# Designing an antibody Fv against a DUF2442 domain-containing protein

The target is a DUF2442 domain-containing protein from Bacteroidota.

Target sequence: MNPRVSFVKYKPHHKLIVTFNNNEIKEFDLCKYLDYPVYEPLKDEAFCSKVTVKNGIVQWDDVIDIDPDIVYIESTPVLTHPFHV

Starting Fv, with the heavy and light chains each numbered sequentially: VH: EVQLVESGGGLVQPGGSLRLSCAASGFTFMFSTFNWVRQAPGKGLEWVGEIWTKIYSYTTHYAESVKGRFTISRDDSKNSLYLQMNSLKTEDTAVYYCARMPVIIGNNENEDLGKDPWGQGTTVTVSS VL: DIVMTQTPLSLSVTPGQPASISCKSSQSVIDVIGDNALNWVLQKPGQSPQRLIYEASNRDSGVPDRFSGSGSGTDFTLKISRVEAEDVGVYYCMQLLTPKTFGQGTKLEIK

Folding the sequences together gives this model.
């Protein structure tokens, strides 16, 4: 069973930084999903930036969410500790 | 609900040792980097050191002023952070705070990382 | 180590008037994911420090909107649009890259 999301942070141009319940930190790119009708409201970055996590699921409201397995599988790892430049 | 409580401060002579503890509650301890920060009487805040999460191998870093003398550790099963202080000097006299400083401050409906607790501090006095 | 320089070191402000505190770093405080690794911390008299602003511009939960942070890279500003008596204390900027460092502090007083 894939890890579930603990925290989500919006980054400009429809990127998400995602922390999983196994402490992994990954980046998820929303851009390839913006052409689906259900995700069309996410084109507005002001709305998109209000993303949160409920019960391990990345969501914007009770209608708009993302399959948690897709989030884990399609995100790319952030391998360097963010504070170690 | 989110709380950090330091303990273990006291009076020690120069060259002595002391171990501080920081007990955490009300949040998911294992997701956070923790820090020790100190404040000498009448002075500003000084970072002492940090300890990273398990995925980063619990790596520690220290201010140059304490490197080699202080050791930070954590026990994620006990929600506890520790500071071992050896070879203490009079300039180590301060109030010591533990602080949570998350690496990524993101959103979750059930845990608010936009609220960053500091403990109330524990006083260490190093005097002859 | 990244040196954080605050100006001014002391402010005396009439209630209701604005206040502005500058913080400059000796090198960039942009982290690996592109965020400003910069916090503003307030220590009220007799109290523990409390974070006010994270990532240069985001207010902590419960912090009044009269506080605002701005800047990027090396130059940062904390503004209070209307100073109130409860705002008295020492304000620190803190950069979070390893090793972490604080500015010297700015003492805010009511005049």
């Amino acid at each position: 069973m894939n890890p579930r999301v603990s925290f989500v942070k919006y980054k400009p141009h429809h990127k998400l930084i995602v922390t999983f319940n196994n402490n992994e930190i990954k980046e998820f790119d929303l851009c390839k999903y913006l052409d689906y009708p259900v995700y069309e409201p996410l084109k507005d970055e002001a709305f998109c930036s209000k993303v949160t996590v409920k019960n391990g699921i990345v969501q914007w409201d009770d209608v708009i969410d993302i399959d948690p397995d897709i989030v884990y599988i399609e995100s790319t790892p952030v391998l360097t500790h963010p504070f170690h430049v | 609900e989110v709380q950090l409580v330091e303990s273990g401060g006291g009076l020690v002579q120069p060259g002595g040792s002391l171990r501080l503890s920081c007990a955490a509650s009300g949040f998911t301890f294992m997701f956070s980097t923790f820090n020790w920060v100190r404040q000498a009487p009448g002075k500003g805040l000084e970072w002492v050191g940090e300890i990273w999460t398990k995925i980063y191998s619990y790596t520690t870093h220290y201010a140059e002023s304490v490197k080699g003398r202080f050791t930070i550790s954590r026990d994620d099963s006990k929600n506890s952070l520790y500071l071992q202080m050896n070879s203490l000097k009079t300039e180590d006299t301060a109030v010591y705070y533990c602080a949570r400083m998350p690496v990524i401050i993101g959103n979750n409906e059930n845990e608010d990382l936009g609220k960053d607790p500091w403990g109330q501090g524990t006083t260490v006095t190093v005097s002859s | 180590d990244i040196v954080m320089t605050q100006t001014p070191l002391s402010l005396s402000v009439t209630p209701g008037q604005p206040a502005s505190i500058s913080c400059k770093s000796s090198q960039s405080v942009i982290d690996v994911i592109g965020d400003n690794a910069l916090n503003w911390v307030l220590q009220k008299p007799g109290q523990s420090p409390q974070r006010l602003i994270y990532e240069a511009s985001n207010r902590d939960s419960g912090v009044p909107d009269r506080f605002s942070g701005s800047g990027s890279g090396t130059d940062f500003t904390l503004k209070i649009s209307r100073v109130e008596a409860e705002d008295v204390g020492v304000y620190y900027c803190m950069q979070l890259l390893t090793p972490k460092t604080f500015g010297q502090g700015t003492k805010l007083e009511i005049k």

All structures and binding outcomes described here are computed predictions rather than measurements.

1. What happens with heavy I55V/I105P? Heavy I55, in CDR-H2, rests against target N23 and E24, while heavy I105, in CDR-H3, only grazes target K9. The candidate ranks far lower than the starting design, and the model cannot place it reliably on the target. Valine removes a methyl group and proline restricts the backbone, but the contacts do not explain so large a drop, and neither substitution can be blamed alone.

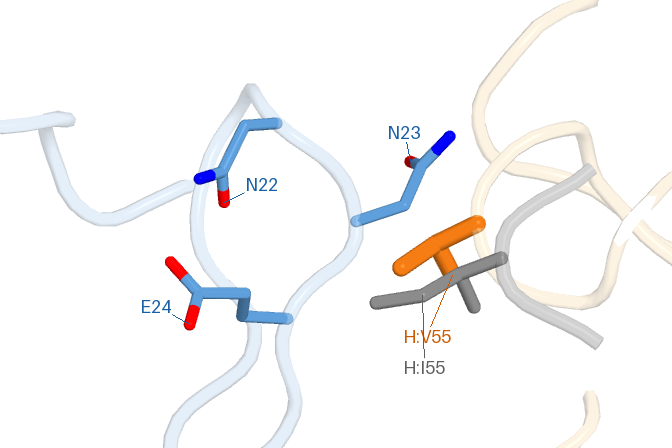
Heavy I55V beside target N22, N23 and E24, with the old side chain gray, the new one orange and target residues blue. In every panel, a dashed line is a polar contact in that particular model; the description keeps to bonds found in a majority of the models.

2. How does heavy N108F fare together with light I33E/A37F? Heavy N108, in CDR-H3, hydrogen-bonds to the backbone of target S6 and touches F7. In CDR-L1, light I33 lies against target I17 and bonds through its backbone to K11, and light A37 meets target F83. By the model, this candidate is much less likely to bind. No dependable binding position emerges. A lost hydrogen bond, a charge beside a hydrophobic residue and crowding by the new rings are all plausible causes.

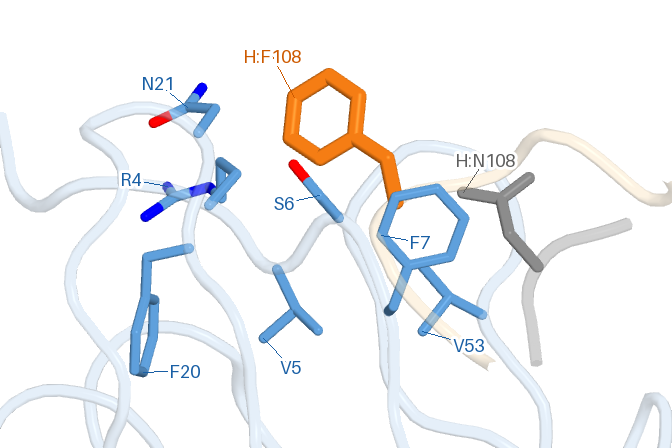
Heavy N108F overlaid on the earlier design's pose, near target S6, F7, N21 and V53.

3. What about heavy N108D/N110L with light D31Y? Heavy N108 has its bond to target S6, heavy N110 has no lasting contact, and light D31 brushes target P82, F83 and V85. The result ranks far below the starting design, with its placement uncertain. Aspartate has nearly the shape of asparagine but cannot donate a side-chain hydrogen bond, which may matter against the target's backbone. The other two substitutions could also contribute.

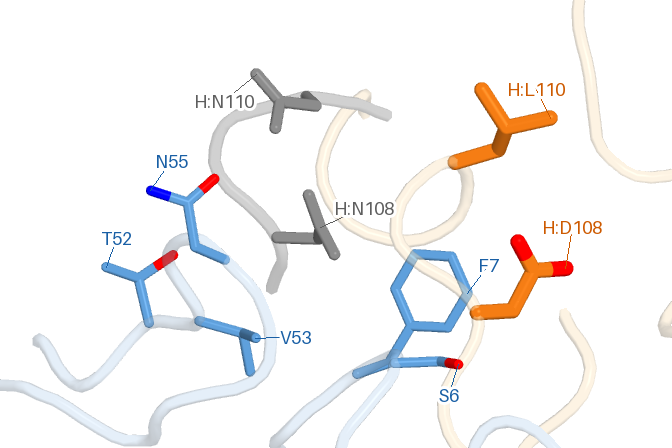
Heavy N108D/N110L overlaid on the earlier design's pose, near target S6, F7, T52 and V53.

4. Does heavy G106T/L113D help or hurt CDR-H3? Heavy G106 skims target F7, V8 and K9, and heavy L113 leans on the F7 ring. The modelled interface deteriorates, so the starting design stays. Heavy T106 now touches target F7, but heavy D113 has no steady partner. Heavy N107 loses its backbone bond to target V8, heavy V103 leaves target H81, and heavy I104 leaves target I25. Added bulk may displace the loop from the target strand, and aspartate is probably a poor partner for an aromatic ring.

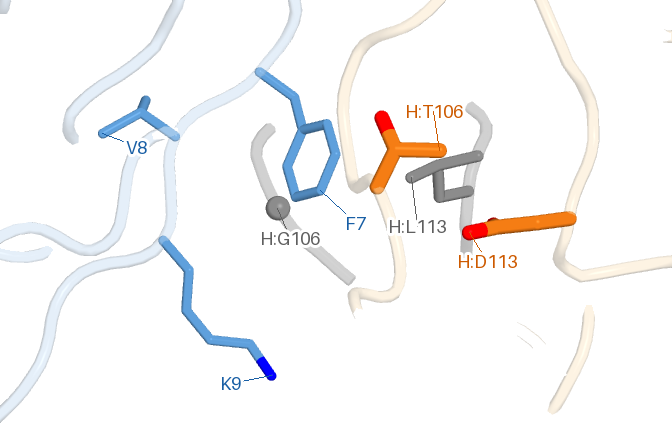
Heavy G106T/L113D with target F7, V8 and K9.

5. Where does heavy I55V/G114K with light T98S land? Heavy I55 contacts target N23 and E24, heavy G114 has no regular partner, and light T98, in CDR-L3, shares a backbone hydrogen bond with target F83. This candidate ranks higher and becomes the best design so far. Heavy K114 reaches target F7, heavy V55 keeps target E24, and light S98 merely brushes target V85. Heavy T33 and Y56 gain hydrogen bonds to target N23, while contacts with target H81 and H84 are lost. Lysine's long hydrocarbon stem and the new bonds may outweigh the losses on the target's C-terminal tail, though no single substitution can take the credit.

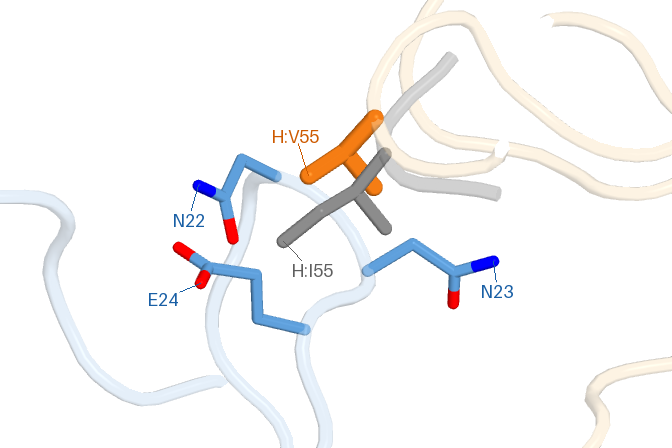
Heavy I55V near target N22, N23 and E24, with the old binder overlaid on the new pose.

6. What does heavy I104L/I105P do to this design? Heavy I104 sits against target I25, and heavy I105 lightly touches target F7 and K9. The candidate is expected to be a stronger binder, and both substitutions are carried forward. Heavy L104 keeps the contact with target I25, heavy P105 stays just within reach of target K9, and light I33 gains that lysine as light V32 loses its packing against target V78. Proline may steady the loop, or leucine may fit better. Both substitutions from the first candidate are now present, so their effect appears to depend on the surrounding sequence.

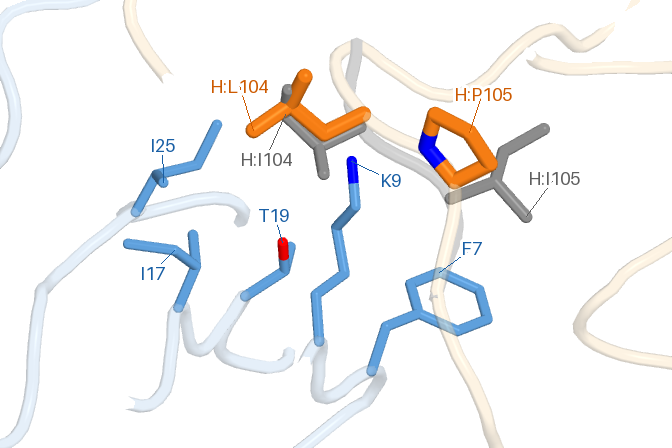
Heavy I104L/I105P with target F7, K9, I17, T19 and I25.

7. What follows from heavy F31Q/N108D? Heavy F31, in CDR-H1, covers target N21 and N22, and heavy N108 bonds to the backbone of target S6 while touching F7 and V53. Binding becomes far less likely, by the model, which finds no convincing arrangement for the pair. This is another drop involving heavy N108D, consistent with a need for the amide, but losing the broad ring of heavy F31 could matter as much.

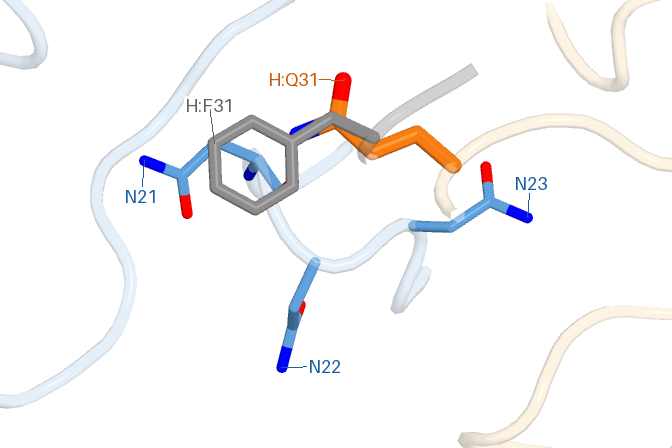
Heavy F31Q with target N21, N22 and N23.

8. How are two histidines, heavy V55H/N108H, received? Heavy V55 lies against target N23 and E24, and heavy N108 sits among target S6, F7 and V53. The candidate ranks far lower than the best design so far, and its contacts cannot be read with confidence. Histidine can donate a hydrogen bond, but its ring is larger than either original side chain, so size or geometry may be the trouble at one or both sites.

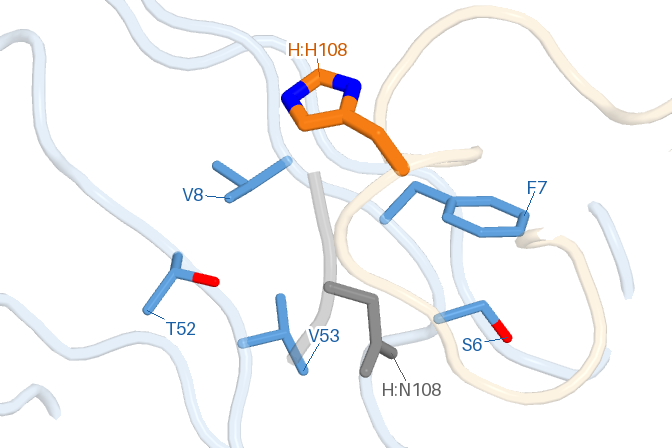
Heavy N108H overlaid on the earlier design's pose, near target S6, F7, V8 and V53.

9. What should we expect of heavy Y56T with light D35I? Heavy Y56, in CDR-H2, hydrogen-bonds to the backbone of target N23 and I25, and light D35, in CDR-L1, forms salt bridges with target K9 and K11. The prediction is a much weaker binder with no settled position. Threonine is probably too short to reach where the tyrosine does, and isoleucine has no charge to offer the lysines. Either loss might account for the result.

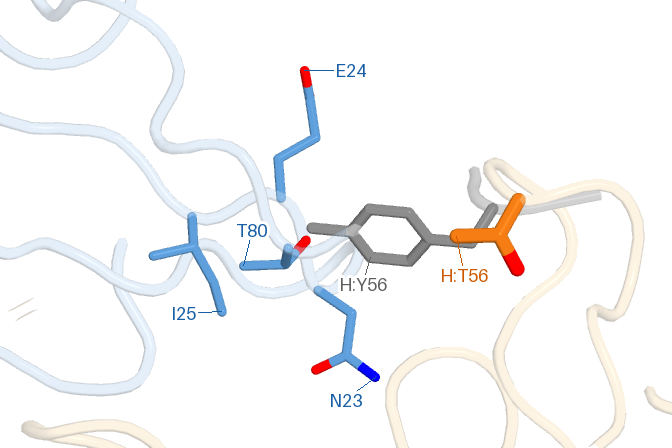
Heavy Y56T overlaid on the earlier design's pose, near target N23, E24 and I25.

10. And if the substitutions are heavy L113H and light D35S? Heavy L113 presses against target F7, and light D35 pairs with target K9 and K11. This candidate also ranks far lower, and the model is unsure where it sits. Serine is small and polar but neutral, which suggests that polarity alone may not replace the acid. Histidine may also suit the target's ring less well than leucine does.

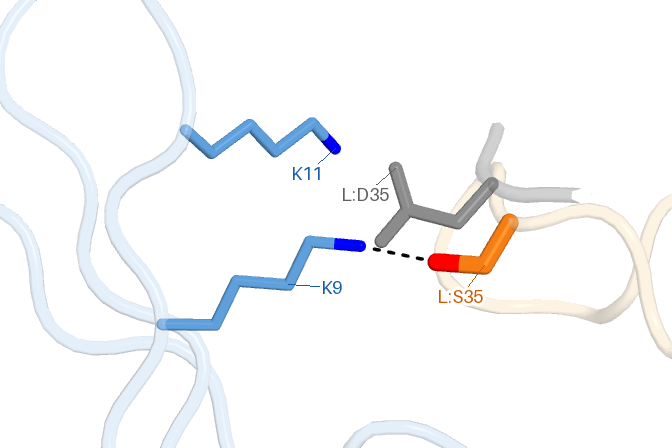
Light D35S with target K9 and K11.

11. Which way does heavy L104F/E109S move the design? Heavy L104 contacts target I25, while heavy E109 lies along target T52 and K54 and pairs backbone to backbone with V53. The model finds the candidate much less likely to bind and gives no trustworthy complex. Phenylalanine may be too large for a site that accepts isoleucine and leucine. Serine could in principle keep the backbone bond, but offers less surface and no negative charge near target K54.

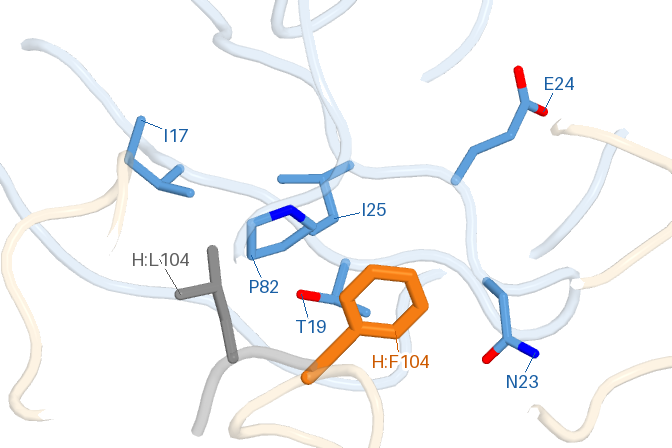
Heavy L104F with target I17, T19, N23 and I25.

12. What comes of heavy T53Y/Y56M/V103F? Heavy T53 touches target N23, heavy Y56 bonds to the target backbone at N23 and I25, and heavy V103 rests on target I25. The candidate falls far down the ranking, without a well-defined binding position. Methionine lacks the tyrosine hydroxyl, and two new aromatic rings may crowd this short stretch of the target. Their separate effects remain unknown.

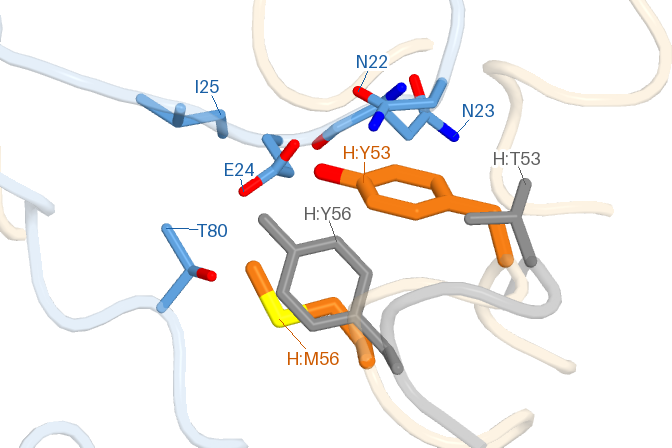
Heavy T53Y/Y56M overlaid on the earlier design's pose, near target N22, N23, E24 and I25.

13. How does the design respond to heavy G106I with light V32Y? Both original residues make only glancing contacts, heavy G106 with target F7, V8 and K9, and light V32 with target V78 and L79. A far weaker binder is expected, and its orientation is unresolved. Both candidates that replace this glycine with a branched residue rank lower, so the loop may need its small size or flexibility, although each also carries another substitution.

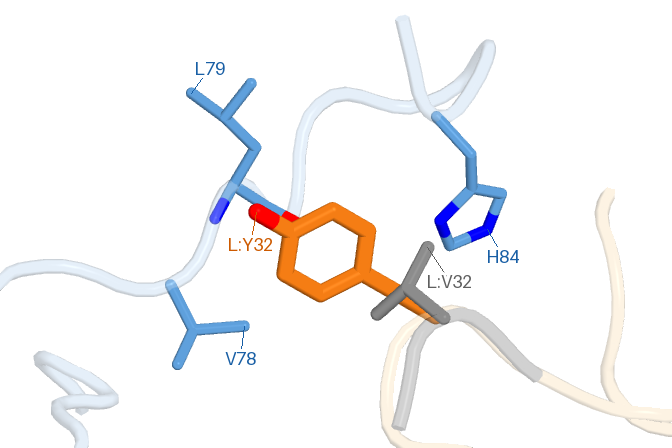
Light V32Y overlaid on the earlier design's pose, near target V78, L79 and H84.

14. What is the effect of heavy P102I with light D31N? Neither heavy P102, in CDR-H3, nor light D31, in CDR-L1, touches the target consistently. The modelled interface improves, making this the best design so far. Heavy I102 now meets target F7, while light N31 still has no steady contact. Heavy V103 loses target I25, and light I33 loses target K9. More hydrophobic cover for target F7 is a likely reason, though a freer backbone or the removal of the light-chain charge may play a part.

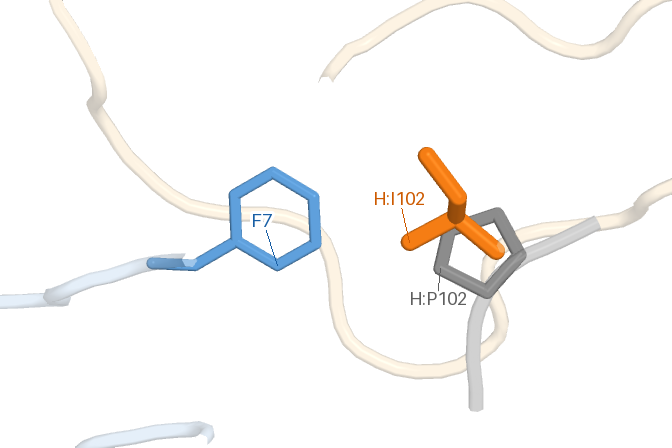
Heavy P102I with target F7.

15. What do two arginines, heavy L104R and light S98R, bring? Heavy L104 sits on target I25, and light S98 just reaches target P82. By the model, binding is now far less likely, and no reliable placement is found. Arginine at heavy 104 puts a long, charged side chain into a hydrophobic contact near the positively charged target K9. That is a plausible penalty, but the light-chain arginine cannot be excluded.

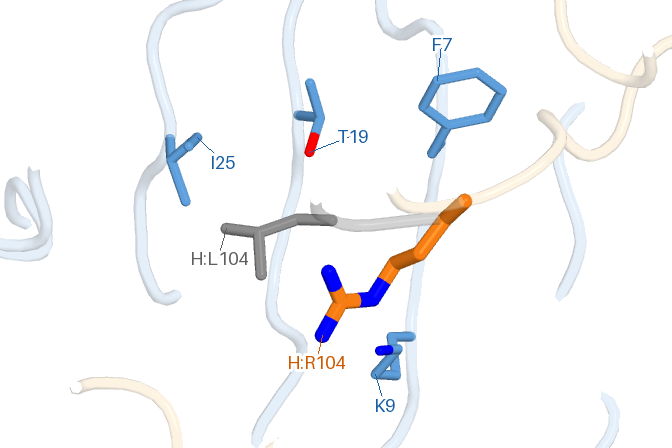
Heavy L104R overlaid on the earlier design's pose, near target F7, K9, T19 and I25.

16. How does heavy E50V/P105Q compare? Heavy E50, in CDR-H2, has no persistent target contact, and the backbone of heavy P105 now hydrogen-bonds to target K9. The candidate ranks lower and is set aside. Heavy Q105 keeps that bond and heavy V50 gains no partner, so the contacts do not explain the decline. A looser loop or altered packing within the antibody is possible.

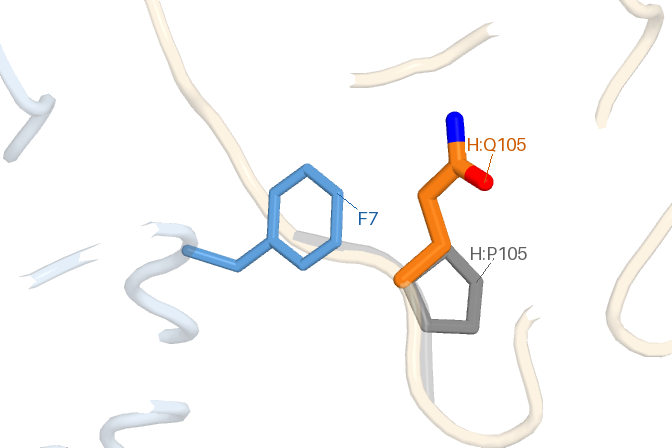
Heavy P105Q with target F7.

17. Where does light D35L/L97F lead? Light D35 bridges target K9 and K11, and light L97, in CDR-L3, has no stable contact at this stage. The modelled interface deteriorates sharply, and the binder shifts on the target. Light F97 reaches target F83 and V85, but light L35 loses both lysines. Heavy F31 picks up target P3, and heavy L104 picks up target T19 and N23. Meanwhile heavy I102 leaves target F7, and heavy P105 and N107 lose their bonds to target K9 and V8. The salt bridges probably help hold CDR-H3 in position, and the new contacts do not appear to compensate.

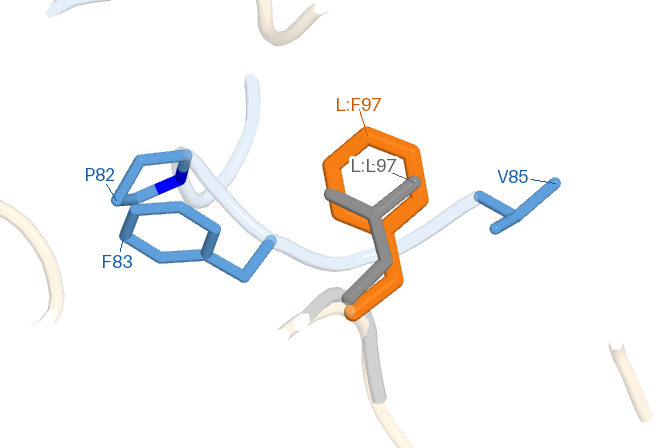
Light L97F near target P82, F83 and V85, with the old binder overlaid on the new pose.

18. What does the model make of heavy F31Y/N107I? Heavy F31 lies over target N21 and N22. Heavy N107 pairs its backbone with target V8, bonds through its side chain to the backbone of target V51, and touches T52. The candidate is expected to be a much weaker binder. Heavy Y31 keeps both contacts, and heavy I107 keeps target V8 and T52, but the bond to V51 is gone. Losing the amide is the most visible explanation, although the added hydroxyl at heavy 31 is not tested separately.

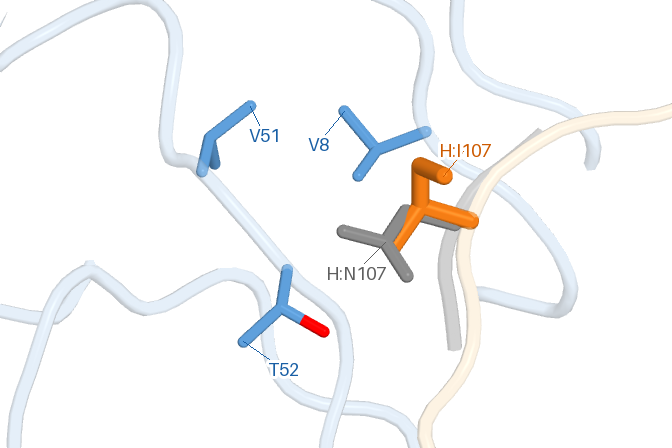
Heavy N107I with target V8, V51 and T52.

The best design overall is candidate 14, which carries heavy I55V/P102I/I104L/I105P/G114K and light D31N/T98S. It ranks far higher than the starting design, and its interface is predicted with confidence.

Final sequence: VH: EVQLVESGGGLVQPGGSLRLSCAASGFTFMFSTFNWVRQAPGKGLEWVGEIWTKVYSYTTHYAESVKGRFTISRDDSKNSLYLQMNSLKTEDTAVYYCARMIVLPGNNENEDLKKDPWGQGTTVTVSS VL: DIVMTQTPLSLSVTPGQPASISCKSSQSVINVIGDNALNWVLQKPGQSPQRLIYEASNRDSGVPDRFSGSGSGTDFTLKISRVEAEDVGVYYCMQLLSPKTFGQGTKLEIK

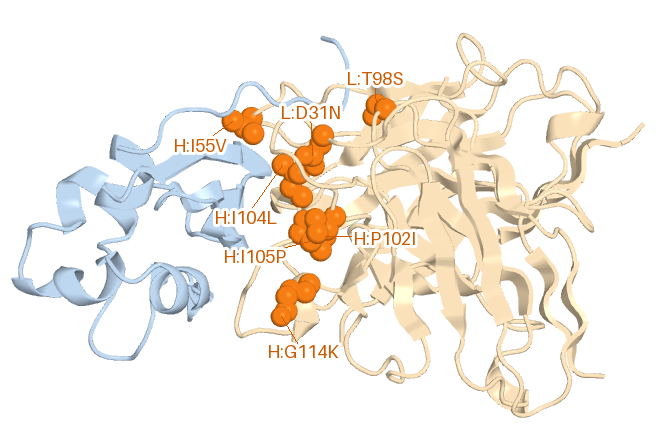
The whole final complex, with the target pale blue, the binder pale orange and side chains that differ from the start as orange spheres.

What, then, does this target want from a binder? The predictions favor a CDR-H3 that hydrogen-bonds to the target's backbone, with heavy N107 at target V8 and V51, heavy N108 at target S6, and heavy E109 at target V53. They favor small amides at heavy 107 and 108, preceded by glycine at 106. Around these bonds they favor aliphatic surface: heavy I102, L113 and K114 against target F7, and a medium-sized hydrophobic residue at heavy 104 against target I25.

On the light chain, the predictions favor acids, D35 facing target K9 and K11 and E55 facing target K9, with hydrophobic light I33 on target I17. Around target N21 to E24, they favor the rings of heavy F31 and Y56, the latter with its hydroxyl, alongside the compact heavy T53 and V55. Contacts with the target's C-terminal tail seem more expendable.

Since every candidate combines substitutions, these preferences are inferences. With that caution, the predictions favor designs that avoid neutralizing light D35, replacing heavy Y56, N107 or N108, enlarging heavy G106, making heavy 113 polar, or putting a ring or positive charge at heavy 104.